# Variants of a nanobody against a SpoIIAA-like protein

The target was a SpoIIAA-like protein from Reichenbachiellaceae.

Target sequence: MAGYSLINHKGKEILYVDYTGMGKDEILKVMDDATAYALELNRPMLRLSNMTDVFAVKEVVEKAKESGKTTNHLTIKRAAVGITGAKKVLFNAFNRFSGNNTRAFDSVDDAKDWLVI

Starting nanobody, numbered sequentially: EVQLVESGGGVVQPGRSLRLSCAASGFLLYYFDMHWVRQAPGKGLEWIGNIKSHEPIKYNPSLKSLVTISRDDSTNTLYLQMNSLRAEDTAIYYCARGPALPGSLRRRPGTLVYWGKGTLVTVSS

This is the structural model for those sequences.
């Protein structure tokens, strides 16, 4: 299972975090690791999170808010995929919390194309 | 700027206990792999252990029964508790910041970039 990686799309660098199918504890760990990685890089970045088949639980949302607050100064644009069903309510709350305008997409490819515009 | 400042060293009698502190500034300990390392007179660096969120605290097997690493995230301070000190525990004790990368990308102790200046512990009668 992939955690996070720095990928190149059309000449631009994206920090991609793939949570697909992960349970709570693994998500919390990967999110902390990706946050630390972003802080260590300490440069502006495009960000993509894949939340496919992830169940929305309180601890994950709170960790996401903390991560966003801590790294917002390094974030140019942020996109997410897999925001379906009940996750939409939590996603909207996340966006209001820190002023992060994470945009949801139906596919990783669409998200990547938007991030590089 | 990243800074690590160790404190709590000094002269102690054998058999006694001592707690060392490492105050971190410029970054949050929570997000990084933090290490304790020591260097006895005339010897190389000896790794003591590390603490990283979401992972078990790891210790040098030869020291595991003698030391405890802990972290207080509210004060951004790393601790090393040492018990039953012996003359051979005389050393300069350092805290160091490891990389943020996932555990699959290990760094050797000599590749730790950010170190404190160290605090001297002398175990003497």
């Amino acid at each position: 299972m992939a955690g996070y990686s720095l990928i190149n799309h059309k000449g631009k660098e994206i920090l991609y975090v793939d949570y697909t199918g992960m349970g709570k504890d693994e998500i919390l760990k990967v999110m902390d690791d990706a946050t630390a990685y972003a802080l260590e890089l300490n440069r502006p970045m495009l960000r993509l999170s894949n939340m496919t088949d992830v169940f929305a639980v309180k601890e994950v949302v709170e960790k996401a808010k903390e991560s966003g607050k801590t790294t917002n100064h390094l974030t140019i644009k942020r996109a997410a995929v897999g925001i379906t069903g009940a996750k939409k309510v939590l996603f909207n709350a996340f966006n209001r919390f820190s002023g992060n305008n994470t945009r949801a997409f139906d596919s990783v490819d669409d998200a990547k194309d938007w991030l590089v515009i | 700027e990243v800074q690590l400042v160790e404190s709590g060293g000094g002269v102690v009698q054998p058999g006694r206990s001592l707690r060392l502190s490492c105050a971190a500034s410029g970054f949050l300990l929570y997000y990084f792999d933090m290490h304790w390392v020591r260097q006895a007179p005339g010897k190389g660096l000896e790794w003591i252990g590390n603490i990283k969120s979401h992972e078990p605290i790891k210790y040098n097997p030869s020291l595991k029964s003698l030391v405890t690493i802990s972290r207080d995230d509210s004060t951004n301070t790393l601790y090393l508790q040492m018990n039953s000190l012996r003359a051979e525990d005389t050393a300069i004790y350092y805290c160091a910041r490891g990389p943020a990368l996932p555990g699959s990308l290990r760094r050797r102790p000599g590749t730790l970039v950010y170190w404190g200046k160290g605090t001297l512990v002398t175990v003497s009668s």

All structures and outcomes here were computed predictions, and none was confirmed by experiment.

Candidate 1. F32L left the binder's predicted hold on the target looser than that of the parent sequence, here the starting design. Phe32 in the binder's CDR1 only grazed target Ala36, yet with leucine the binder could not be placed reliably. So light a contact hardly explained the loss; the ring may also have supported its own loop.

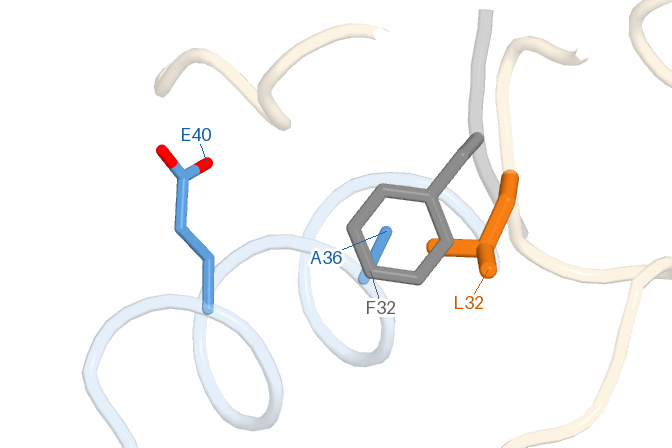
F32L beside target Ala36 and Glu40, with the old side chain gray, the new one orange and target residues blue. Dashes in these pictures mark polar contacts in a single prediction; the description keeps to bonds found in a majority of the models.

Candidate 2. With Y31Q in place, the binder plausibly bound worse, going by the prediction. Its Tyr31 had rested against Thr35, Ala36, Leu39 and Thr70 on the target's helices, and the mutant found no settled position. A flexible, polar glutamine probably covered these methyl-bearing side chains less well than a broad ring.

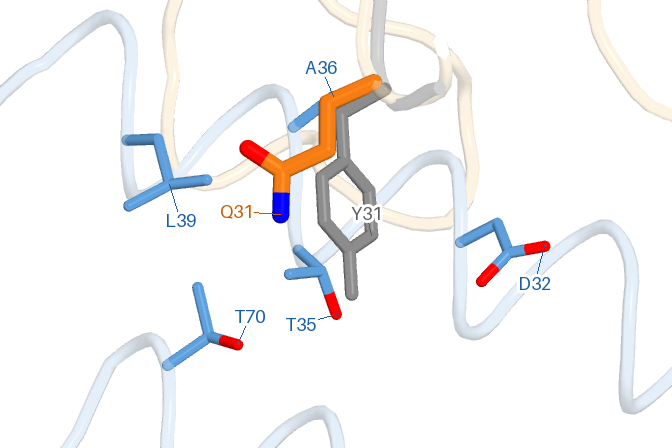
Y31Q laid onto the earlier design's pose, with target Asp32, Thr35, Ala36, Leu39 and Thr70.

Candidate 3. The thing to know about H54Y+E55Y was that it weakened the modelled interaction. In the binder's CDR2, His54 had packed against target Leu28, Lys29 and Asp32 and hydrogen-bonded to that aspartate, while binder Glu55 had no consistent partner. The double mutant's placement was uncertain, and neither mutation could be blamed alone.

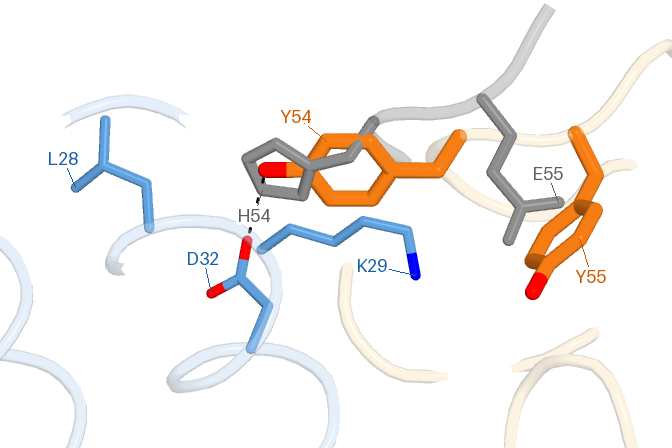
H54Y+E55Y with target Leu28, Lys29 and Asp32.

Candidate 4. Y30L was expected to weaken binding. Tyr30 in the binder's CDR1 had lain against target Asp32 and hydrogen-bonded to it and to target Lys63. No dependable complex emerged with leucine, which had no polar group to offer these charged residues.

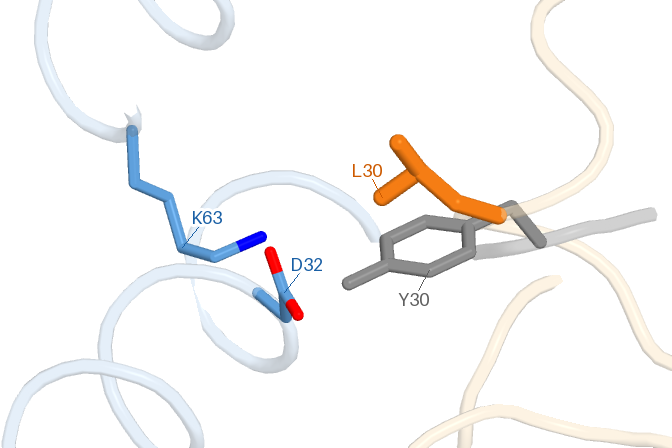
Y30L with target Asp32 and Lys63.

Candidate 5. When Y30V was assessed, the binder underperformed the parent sequence in the prediction. Valine, shorter than leucine and also nonpolar, likewise left the binding geometry unresolved. Together these mutations suggested that hydrophobic bulk could not replace the tyrosine's bonds to target Asp32 and Lys63.

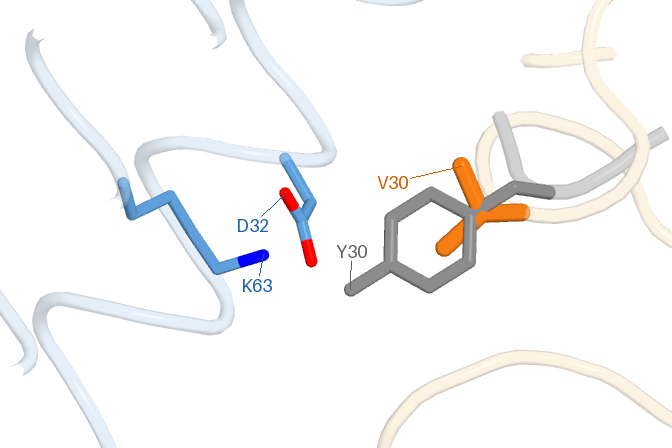
Y30V with target Asp32 and Lys63.

Candidate 6. L28P+A100S made the predicted hold far tighter. Binder Leu28 had made no lasting contact, whereas Pro28 sat against target Leu39 and may have stiffened CDR1. In CDR3, Ser100 kept alanine's packing against target Ala36 and its backbone hydrogen bond to target Glu40, and traded packing against that glutamate for a side-chain hydrogen bond. Binder Phe32 and Pro102 also settled against target Ala36 and Tyr37, respectively. The gain could not be divided between the mutations, and both entered the parent sequence.

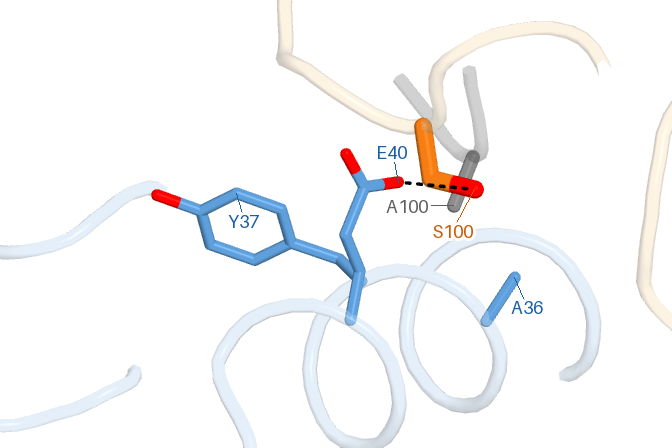
A100S with target Ala36, Tyr37 and Glu40.

Candidate 7. With Y30R+S100A, the modelled binder plausibly bound far worse, and it had no trustworthy orientation. The pair removed the tyrosine that bridged target Asp32 and Lys63, along with the serine hydroxyl that reached target Glu40. Arginine might have suited the aspartate while repelling the lysine, but this candidate did not separate the two mutations.

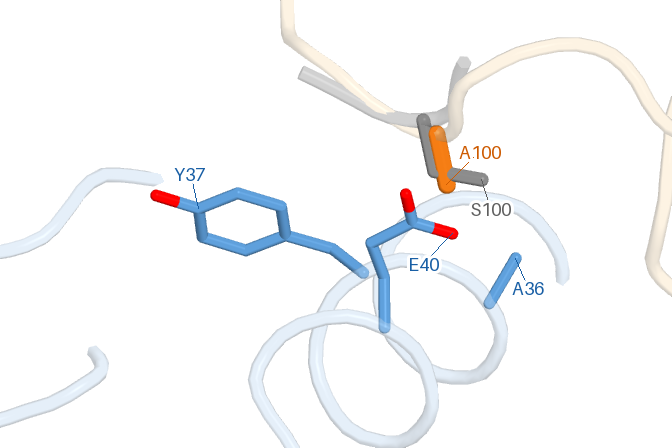
S100A with target Ala36, Tyr37 and Glu40.

Candidate 8. The point about S100G was that it weakened the computed interaction. Serine had engaged target Ala36 and Glu40, whereas glycine merely brushed them and target Tyr37. Binder Arg97 gained a salt bridge to target Glu40, but binder Glu55 lost one to target Lys29, and binder Pro102 came off target Tyr37. Without a side chain here, the loop probably packed less well and moved more freely.

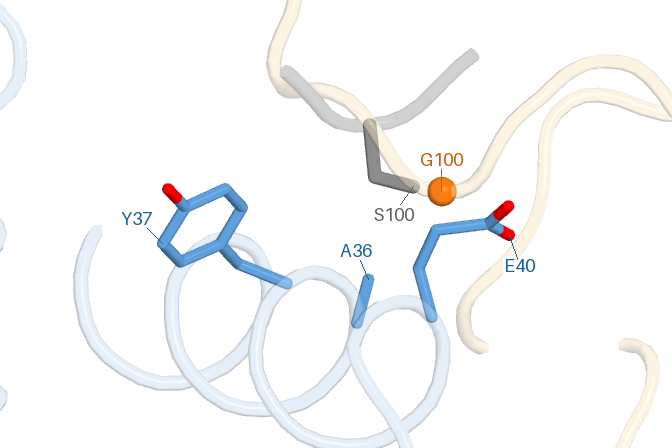
S100G with target Ala36, Tyr37 and Glu40.

Candidate 9. Y31A+L101D was expected to weaken binding greatly. In the parent sequence, Tyr31 covered target Asp32, Thr35 and Ala36, and binder Leu101 skimmed target Tyr37 and Glu40. The mutant could not be positioned with any certainty. Losing the ring, bringing a carboxylate near target Glu40, or both could have been responsible.

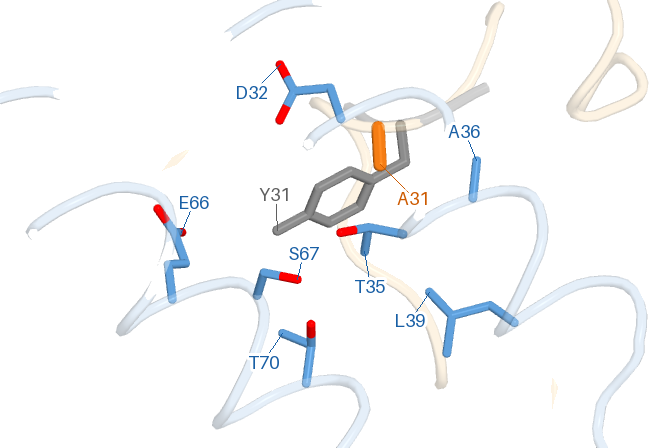
Y31A with target residues including Asp32, Thr35, Ala36 and Leu39.

Candidate 10. Assessed alone, Y31L fell far short of the parent sequence in predicted binding. Leucine still met target Asp32 and Thr35 but no longer Ala36, and the binder's neighbouring Tyr30 lost its hydrogen bonds to target Asp32 and Lys63. The ring at binder position 31 therefore seemed both to cover the helix and to help align its neighbour.

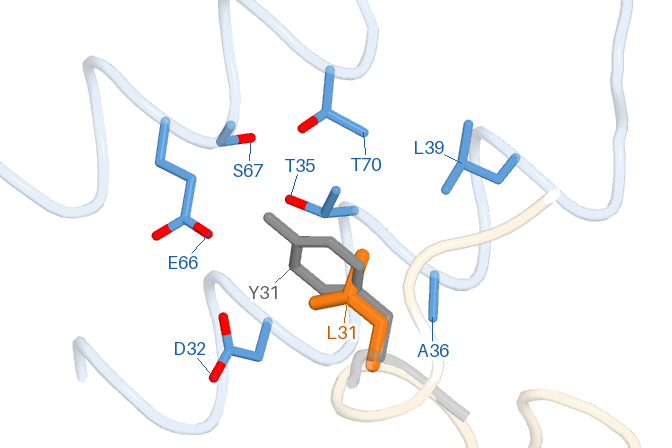
Y31L with target residues including Asp32, Thr35, Ala36 and Leu39.

Candidate 11. P99I left the modelled hold tighter. Pro99 in the binder's CDR3 had scarcely reached target Glu40, whereas isoleucine packed against it. That glutamate also gained a salt bridge from binder Arg97 and a hydrogen bond from binder Tyr114, while the hydroxyl of binder Ser100 left it for the backbone of target Tyr37. Replacing the constrained proline may have let the loop close around the glutamate. The mutation was carried forward.

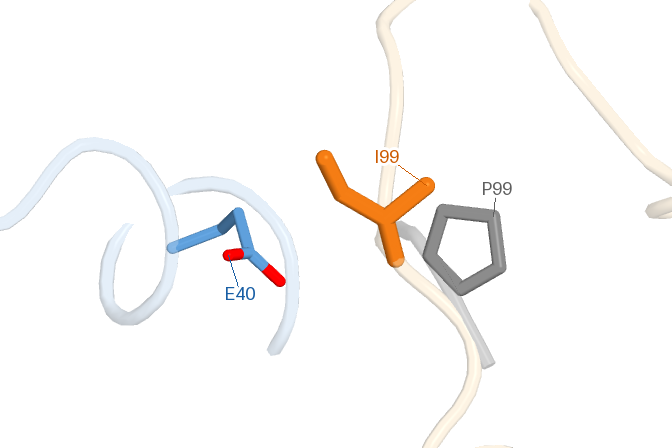
P99I with target Glu40.

Candidate 12. With F32T in place, much poorer binding was the plausible reading of the prediction. Binder Phe32 by now lay against target Ala36 and Leu39, and the threonine variant had no well-defined seat on the target. A small, partly polar side chain presumably could not span this hydrophobic patch.

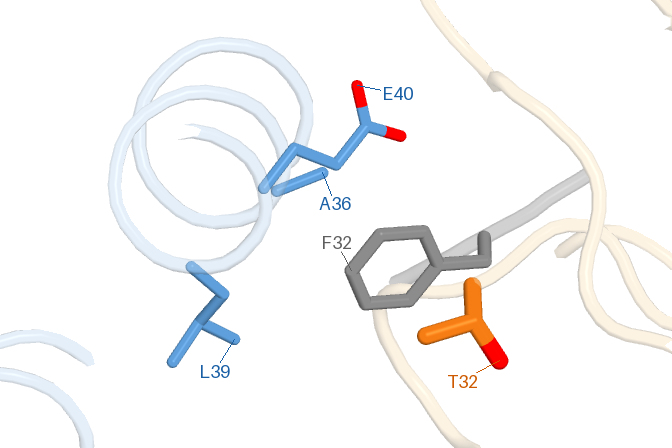
F32T with target Ala36, Leu39 and Glu40.

Candidate 13. The thing to know about Y30Q was that it sharply weakened the predicted interaction. Glutamine only glanced off target Asp32, Lys63 and Glu66, without tyrosine's hydrogen bonds. Binder His54 lost its packing against target Asp32, and binder Ser100 exchanged its bonds to target Tyr37 and Glu40 for others to target Tyr4 and the Asp33 backbone. Polarity alone seemed insufficient, probably because tyrosine's rigid ring held its hydroxyl at the necessary distance.

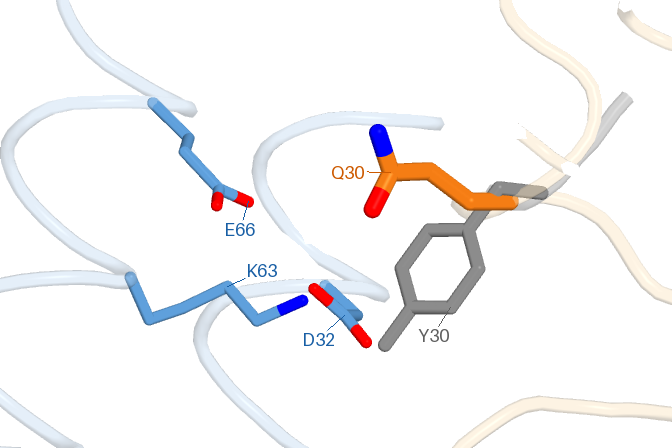
Y30Q with target Asp32, Lys63 and Glu66.

Candidate 14. R97M was expected to weaken binding severely. Arg97, at the base of the binder's CDR3, had formed a salt bridge with target Glu40. Methionine kept much of the length without the charge and gave no convincing arrangement of the complex, suggesting that the charge pairing mattered in this parent sequence.

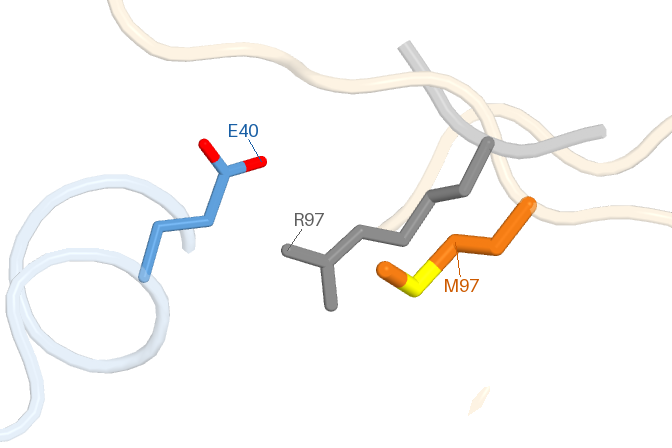
R97M with target Glu40.

Candidate 15. On assessment of F32H, the binder was computed to underperform the parent sequence by a wide margin. Histidine retained the contact with target Leu39 but not Ala36, and binder Ser100 lost its hydrogen bonds to target Tyr37 and Glu40. A smaller, more polar ring was apparently no substitute for phenylalanine on this patch.

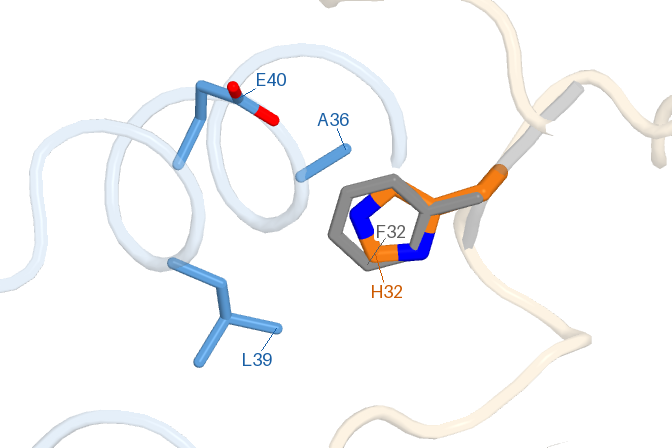
F32H with target Ala36, Leu39 and Glu40.

Candidate 16. H54E+Y114E left the predicted hold far looser. Binder His54 had hydrogen-bonded to target Asp32 and the Leu28 backbone, and binder Tyr114 to target Glu40; neither new glutamate kept a stable contact. Binder Ser53 came to rest against target Asp32, but binder Glu55 approached the like-charged target Asp33. Binder Ile99 also lost its packing against target Glu40, and binder Ser100 its bond to target Tyr37. Repulsion from an acidic surface was a likely cause, though each mutation's share was unknown.

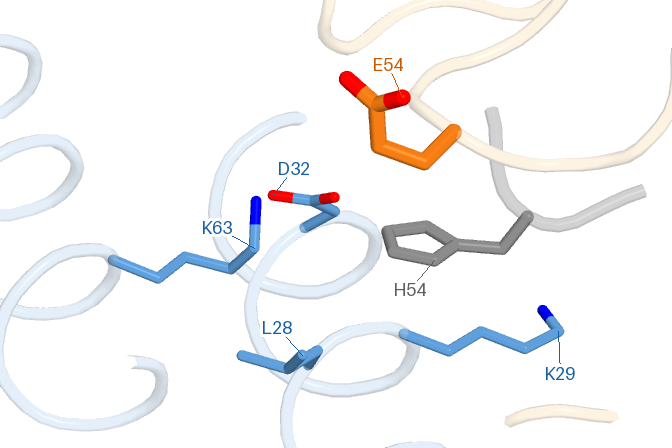
H54E with target Leu28, Lys29, Asp32 and Lys63.

Candidate 17. With S100A alone, the binder plausibly bound better, as modelled. Alanine gave up the hydrogen bond to the backbone of target Tyr37 but kept the packing against target Ala36 and Glu40 and its own backbone bond to the latter. The contacts did not explain the gain; perhaps the hydroxyl's bond had not repaid the cost of shedding water. The mutation was kept, and it hinted that Y30R had been the liability in candidate 7, although the parent sequence differed.

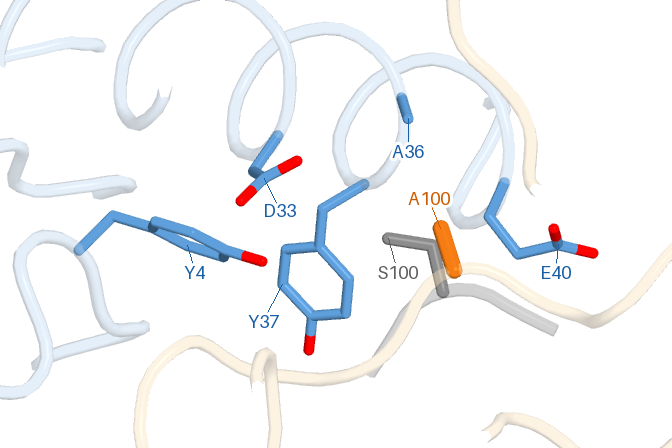
S100A with target Tyr4, Asp33, Ala36, Tyr37 and Glu40.

Candidate 17 was the best overall. It differed from the start by L28P+P99I and was predicted to bind far better, with a confidently modelled interface.

Final sequence: EVQLVESGGGVVQPGRSLRLSCAASGFPLYYFDMHWVRQAPGKGLEWIGNIKSHEPIKYNPSLKSLVTISRDDSTNTLYLQMNSLRAEDTAIYYCARGIALPGSLRRRPGTLVYWGKGTLVTVSS

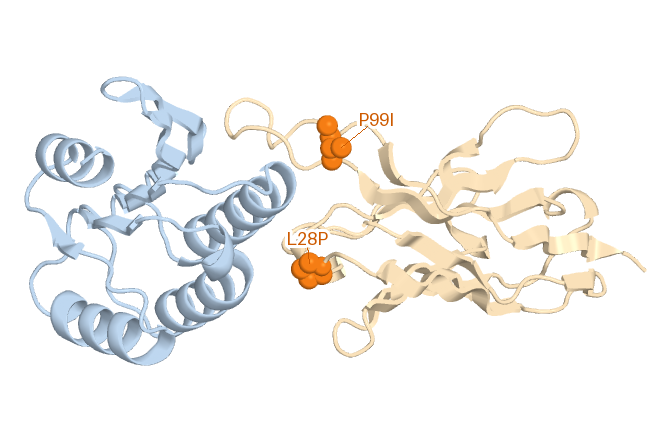
The final complex, with the target pale blue, the binder pale orange and side chains that differ from the start as orange spheres.

The predictions favored an aromatic CDR1 against the target's helical face: binder Tyr30 bridging target Asp32 and Lys63, binder Tyr31 over target Asp32, Thr35 and Ala36, and binder Phe32 on target Ala36 and Leu39. Binder Pro28 beside target Leu39 and binder His54 at target Asp32 belonged to this arrangement, though neither position was varied alone. Around target Glu40, the preferred CDR3 had a positive Arg97, a hydrophobic Ile99 and a small Ala100 bonding through its backbone. The final model also paired binder Lys52, Arg106 and Arg107 with target Glu26 or Asp33, contacts that no mutation probed.

The predictions disfavored replacing the CDR1 aromatics with aliphatic or smaller polar side chains, placing glycine at binder position 100 and removing the charge of binder Arg97. On the evidence of paired mutations only, they also argued against adding carboxylates opposite this acidic surface.